# Side-chain changes in a minibinder for a bacterial GYD domain-containing protein

The target is a bacterial GYD domain-containing protein.

Target sequence: MPTYCMLINFTDQGIRTIRDGGKRIDAGRELAKSLGLTLDKLDLCMGPYDVLVHMTAPNDEAVAKFVLALASRGNVRTTTMKTFSEQEYRKMLAELPPA

Starting binder sequence: SLSPDEREVAALIAALGIPLEEASPEERESLRRLLELAERAYVGGDPEAAEELERLADEIAARYPRFNPDVLFFLAIALARAEARER

Predicted starting complex, target first:
């Protein structure tokens, strides 16, 4: 199944209610599950982003629905990218046409 | 035995971490409406229901401070979609 990386920044609203963050993470996992997504890893970050999430999803539409539902609450802004594992990347390199 | 609607509301109460006996009839009715809107919005694709769901989650949390509006919103959608898949 395709994999994605989501970078999250808290909005001002999100920070004001940060003590609810654990409950929001748990509820967000249930939302993701209902869309066929798995949140494979979630880390708090230091630096220009606040949270890093690795996700597995059936397709781009499921990820878009998750992102829209999540962001609609106004606690986070997200930047999402599709990813390929190192093994997938190496396979792509091996399958490139000859120079 | 519980009806399908009553089972869904009980599941939401449990997911919220609230003892079942502590949810008043008024709170249960509010949560039932929330689940109905979540089903119409995110299973049925009704955009007006989606807007109403957002407002209702905020209204419930304002009226009953023990509820977090974002948790209500996410869990209602999750449960409505899970119930639809079981049908």

All structures and binding outcomes here are computed predictions, untested by experiment.

## 1. D58A+F74Y

In the starting binder, the first working design, D58 forms a salt bridge with target R73, and F74 rests against target A27, L31, L70 and R73. Is D58A+F74Y predicted to harm or help the complex?

To harm it greatly, so the working design stays. The mutant has no reliably modelled placement. Losing a charge pair or burying a hydroxyl among largely nonpolar neighbours could each be responsible.

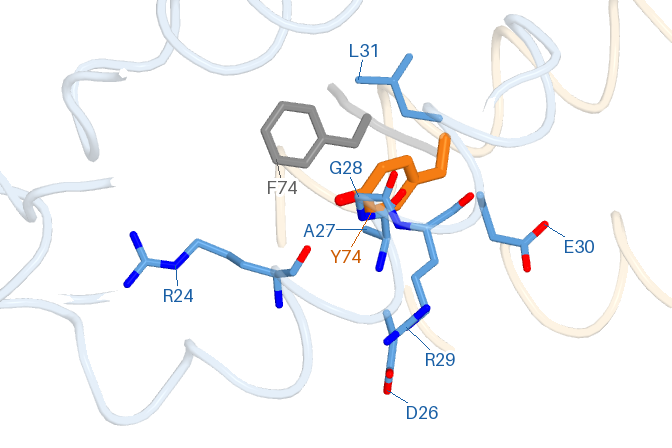
F74Y overlaid on the earlier pose near target R24, A27 and L31, with the old side chain gray, the new one orange and target residues blue. These views use one predicted model apiece and draw its polar contacts as dashes; some don't hold up in repeat predictions, and the text doesn't count them.

## 2. A15K

A15, in the binder's first helix, has no consistent contact with the target. Is the A15K mutant expected to bind less or more avidly than the working design?

More avidly, and it becomes the working design. K15 forms a salt bridge with target E30, probably helping because lysine supplies both the reach and the positive charge that alanine lacks.

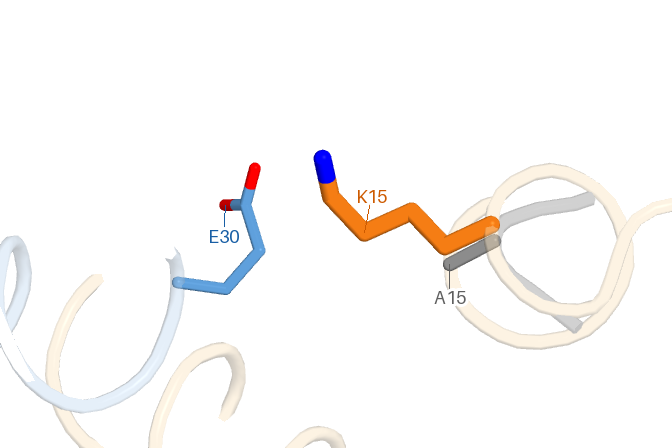
A15K beside target E30.

## 3. K15L

Binder K15 pairs with target E30. Does the K15L mutant bind less well than the working design in the prediction?

Yes, less well, so lysine stays. Leucine only grazes E30, which suggests that the position benefits from charge more than from added bulk.

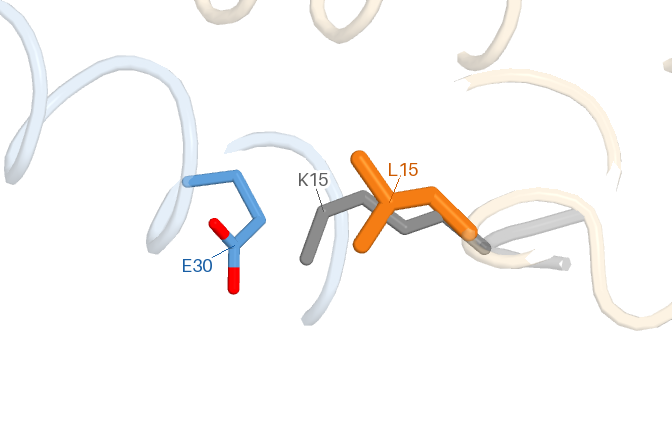
K15L beside target E30.

## 4. A78R

A78, in the binder's fourth helix, sits against target E30. Would A78R be a step backward for predicted binding?

Yes, a long one, and alanine is retained. No dependable bound structure emerges. Arginine could in principle pair with glutamate, but there is probably too little room for it here.

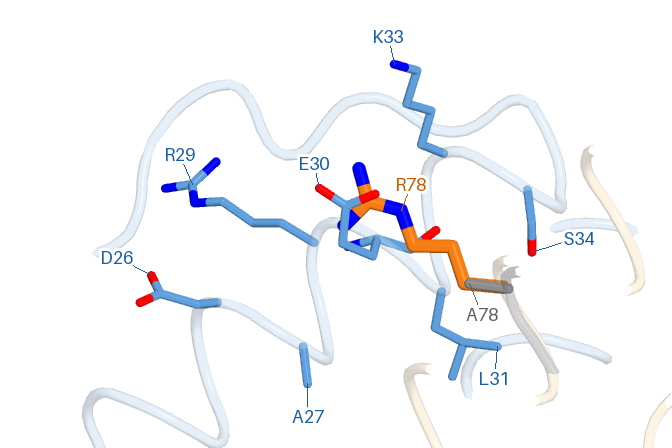
A78R overlaid on the earlier pose near target E30, L31 and S34.

## 5. V71L

V71, early in the binder's fourth helix, nestles against target K23 and A27. Would the binder be expected to bind better or worse after V71L?

Far worse, so valine stays. The mutant's position on the target is uncertain. Leucine is also hydrophobic, but it is longer and branches farther from the backbone, which may spoil a close fit.

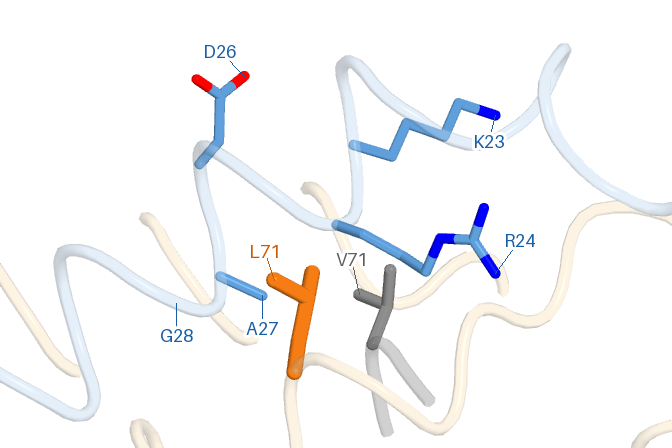
V71L overlaid on the earlier pose near target K23, R24 and A27.

## 6. V71E

Binder V71 offers target K23 and A27 a small nonpolar surface. Is V71E harmful or helpful to the modelled complex?

Harmful, and the change is dropped. Glutamate still touches both residues, so the contacts alone do not explain the loss. It may fit less snugly than valine, with its flexibility and the nearby positive charges making it more tolerable than leucine.

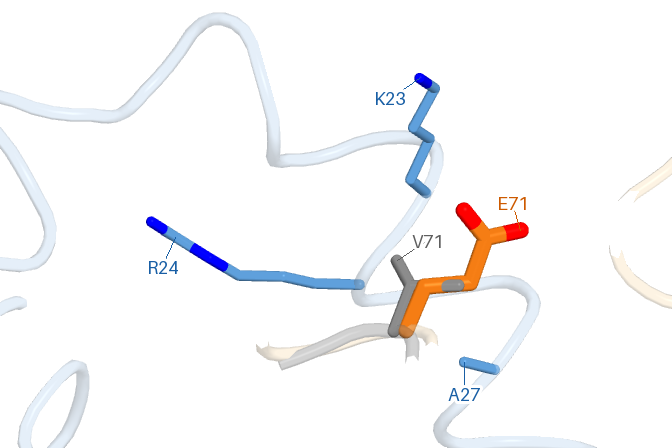
V71E with target K23, R24 and A27.

## 7. E54F+V71M

E54, in the binder's third helix, only brushes target S72 and R73, while binder V71 meets target K23 and A27. Is the E54F+V71M mutant predicted to bind less or more avidly than the working design?

Much less avidly, and neither change is kept. F54 lies against S72 and R73, and M71 keeps valine's partners, but binder D70 loses its packing against target R24. The longer methionine might displace its neighbour, although the two changes cannot be judged separately.

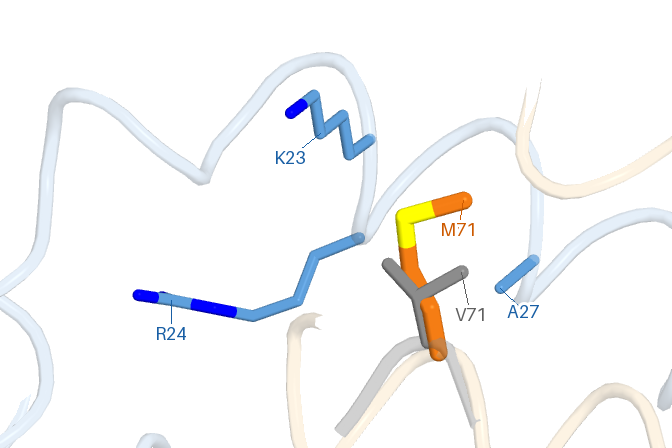
V71M with target K23, R24 and A27.

## 8. D5E+R81I

In the binder's first helix, D5 makes no lasting target contact. In its fourth, R81 touches target S34 and L35 and hydrogen-bonds to the S34 backbone. Is the D5E+R81I mutant computed to bind less well than the working design?

No, better, and both changes carry forward. E5 still has no regular partner, while I81 gives up the hydrogen bond but stays against S34 and L35. A nonpolar side chain plausibly suits the target's leucine, though neither change is tested alone.

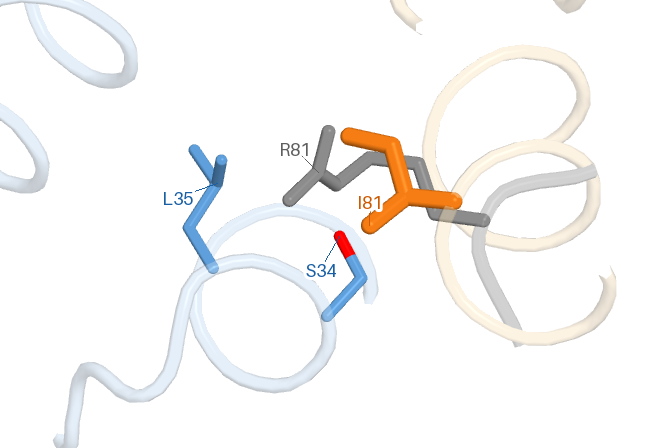
R81I with target S34 and L35.

## 9. K15Q+A78S

Binder K15 and A78 both meet target E30, one through a salt bridge and the other through packing. Would K15Q+A78S be a step backward?

Yes, predicted binding worsens, and the working design stands. Q15 hardly reaches E30, while S78 hydrogen-bonds to the E30 backbone and touches both E30 and target L31. The new bond may not make up for the lost charge pair, or serine may carry a cost of its own.

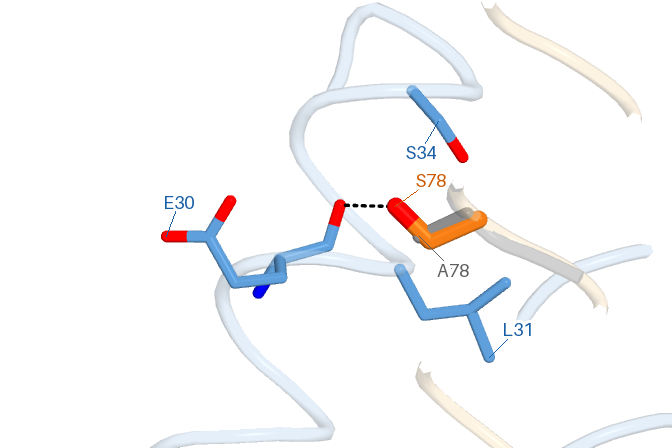
A78S with target E30, L31 and S34.

## 10. N68K+A78Q

N68, in a binder loop, hydrogen-bonds to target D20, and binder A78 lies against target E30. Would modelled binding be better or worse after N68K+A78Q?

Much worse, so both changes are discarded. There is no trustworthy placement from which to read contacts. Glutamine may crowd position 78, as arginine seems to, but replacing the loop's asparagine could also matter.

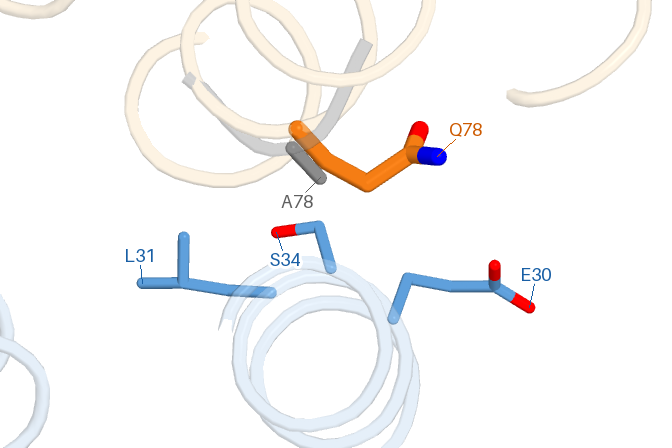
A78Q with target E30, L31 and S34.

## 11. E54M

Binder E54 makes only glancing contact with target S72 and R73. Is E54M harmful or helpful to the predicted complex?

Helpful, and it joins the working design. Methionine settles against both residues, its flexible, nonpolar chain perhaps following the hydrocarbon part of the arginine. Phenylalanine reaches the same pair, but its own effect is obscured by the accompanying V71M.

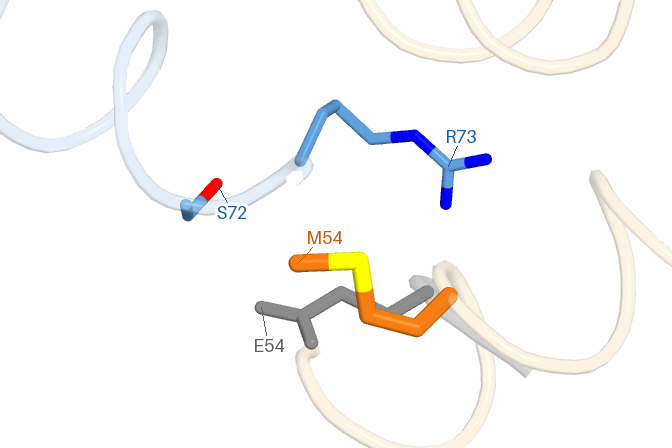
E54M with target S72 and R73.

## 12. I81V

Binder I81 leans on target S34 and L35. Is the I81V mutant expected to bind less well than the working design?

No, about as well, and isoleucine remains in place. The shorter valine keeps S34 but loses L35, suggesting that direct contact with that leucine adds little.

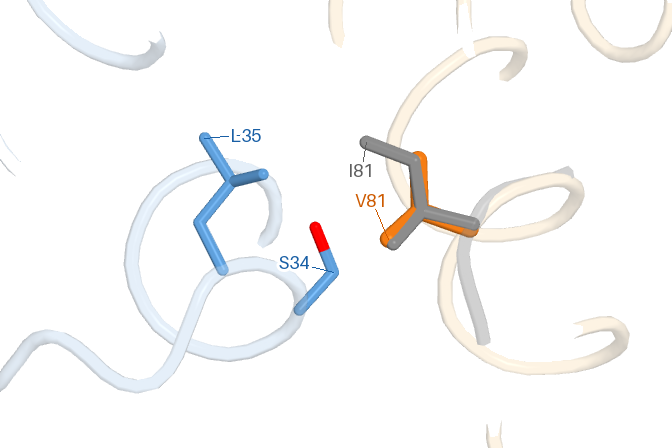
I81V with target S34 and L35.

## 13. V71S+A78Y

Binder V71 fits against target K23 and A27, and A78, two helical turns along, against target E30. Would V71S+A78Y set predicted binding back?

Yes, severely, and neither change is adopted. The mutant cannot be placed on the target with confidence. Serine gives up nonpolar surface and tyrosine adds a large ring where space seems scarce, so either could be at fault.

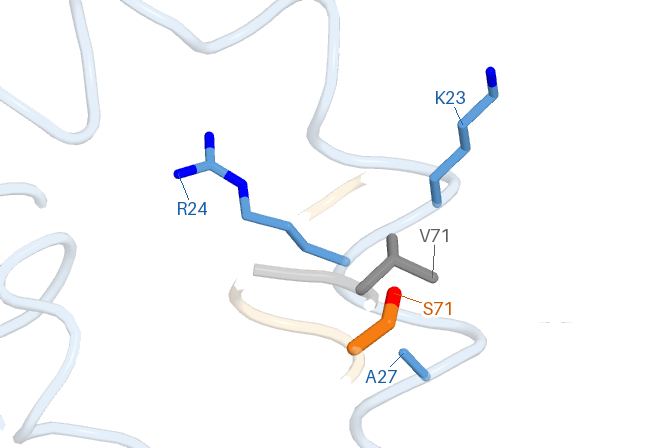
V71S overlaid on the earlier pose near target K23, R24 and A27.

## 14. D70I+R85Y

At the start of the binder's fourth helix, D70 forms salt bridges with target R24 and R73, rests against R24 and hydrogen-bonds to target N75. At the far end, binder R85 just skims target S34. Would the binder be predicted to bind better or worse after D70I+R85Y?

Far worse, and the working design is unchanged. The bound arrangement is unresolved. Isoleucine cannot make aspartate's polar interactions, which seems the likelier cause, though R85Y may contribute.

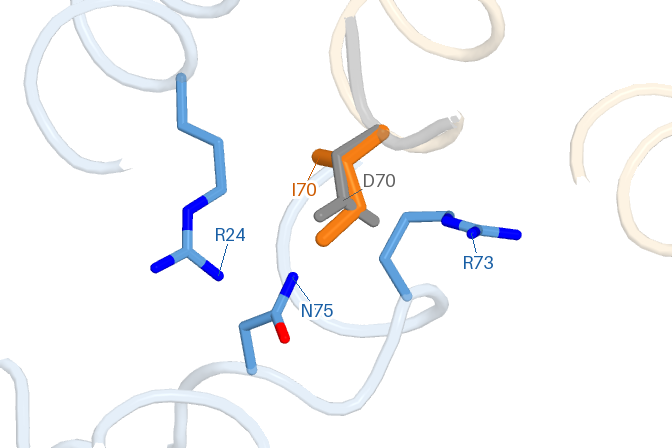
D70I overlaid on the earlier pose near target R24, R73 and N75.

## 15. F73Q

F73, in the binder's fourth helix, lies against the target's R73. Is the F73Q mutant computed to bind less or more avidly than the working design?

Far less avidly, so phenylalanine stays. Glutamine still touches R73 and adds hydrogen bonds to target S72 and R73, and binder D70 gains packing against R73. These contacts do not account for the drop. Possibly an aromatic face against arginine is worth more than hydrogen bonds that compete with water.

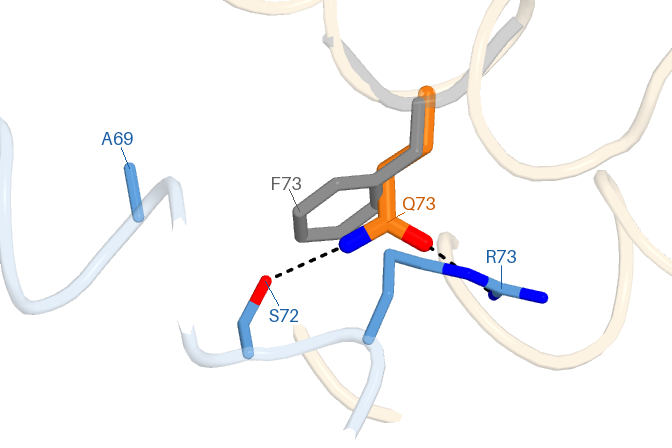
F73Q with target A69, S72 and R73.

## 16. D70H

Binder D70 links target R24, R73 and N75 through salt bridges and a hydrogen bond. Is D70H expected to harm or help the complex?

To harm it badly, and aspartate is kept. No convincing bound structure is found. Histidine is larger and mostly neutral, so, like isoleucine, it probably cannot replace a negative charge between two arginines.

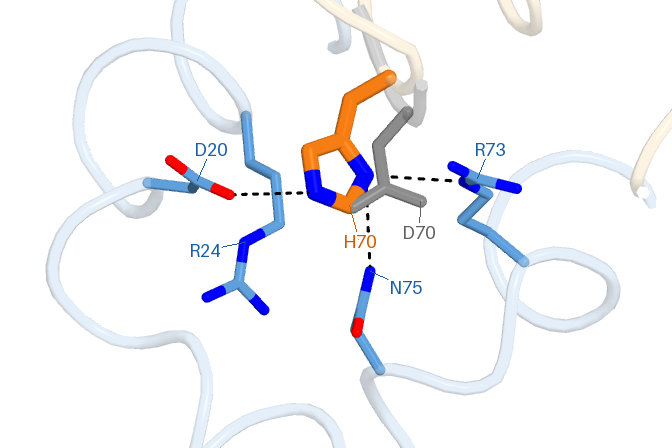
D70H with target D20, R24, R73 and N75.

## What does this target want from a binder?

The best design overall is mutant 11, which carries D5E+A15K+E54M+R81I relative to the start. It is predicted to bind far better than the starting binder, and its interface is modelled with confidence.

Final binder sequence: SLSPEEREVAALIAKLGIPLEEASPEERESLRRLLELAERAYVGGDPEAAEELMRLADEIAARYPRFNPDVLFFLAIALAIAEARER

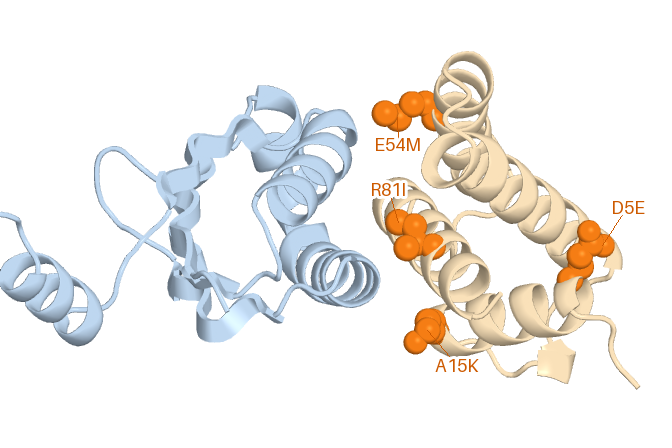
The whole final complex, with the target pale blue, the binder pale orange and the side chains that differ from the start as orange spheres.

The predictions favor an interface carried by the binder's fourth helix. They call for aspartate at 70 between target R24 and R73, compact valine at 71 against target K23 and A27, an aromatic ring at 73 against target R73, and small alanine at 78 against target E30. Binder F74, L75 and I77 add nonpolar packing, though none is varied alone. At binder position 81, isoleucine and valine serve about equally.

Around that helix, the predictions favor a positive charge at 15 to meet target E30, and methionine at 54 to cover target S72 and R73. Binder D58 and N68 keep polar links to target R73 and D20, respectively, whose individual worth is untested.

In the binder, the predictions argue against longer side chains at 71, bulk at 78, a polar replacement for the ring at 73, and loss of the charge at 15 or 70. Fit and complementary charge appear to count for more than extra hydrogen bonds.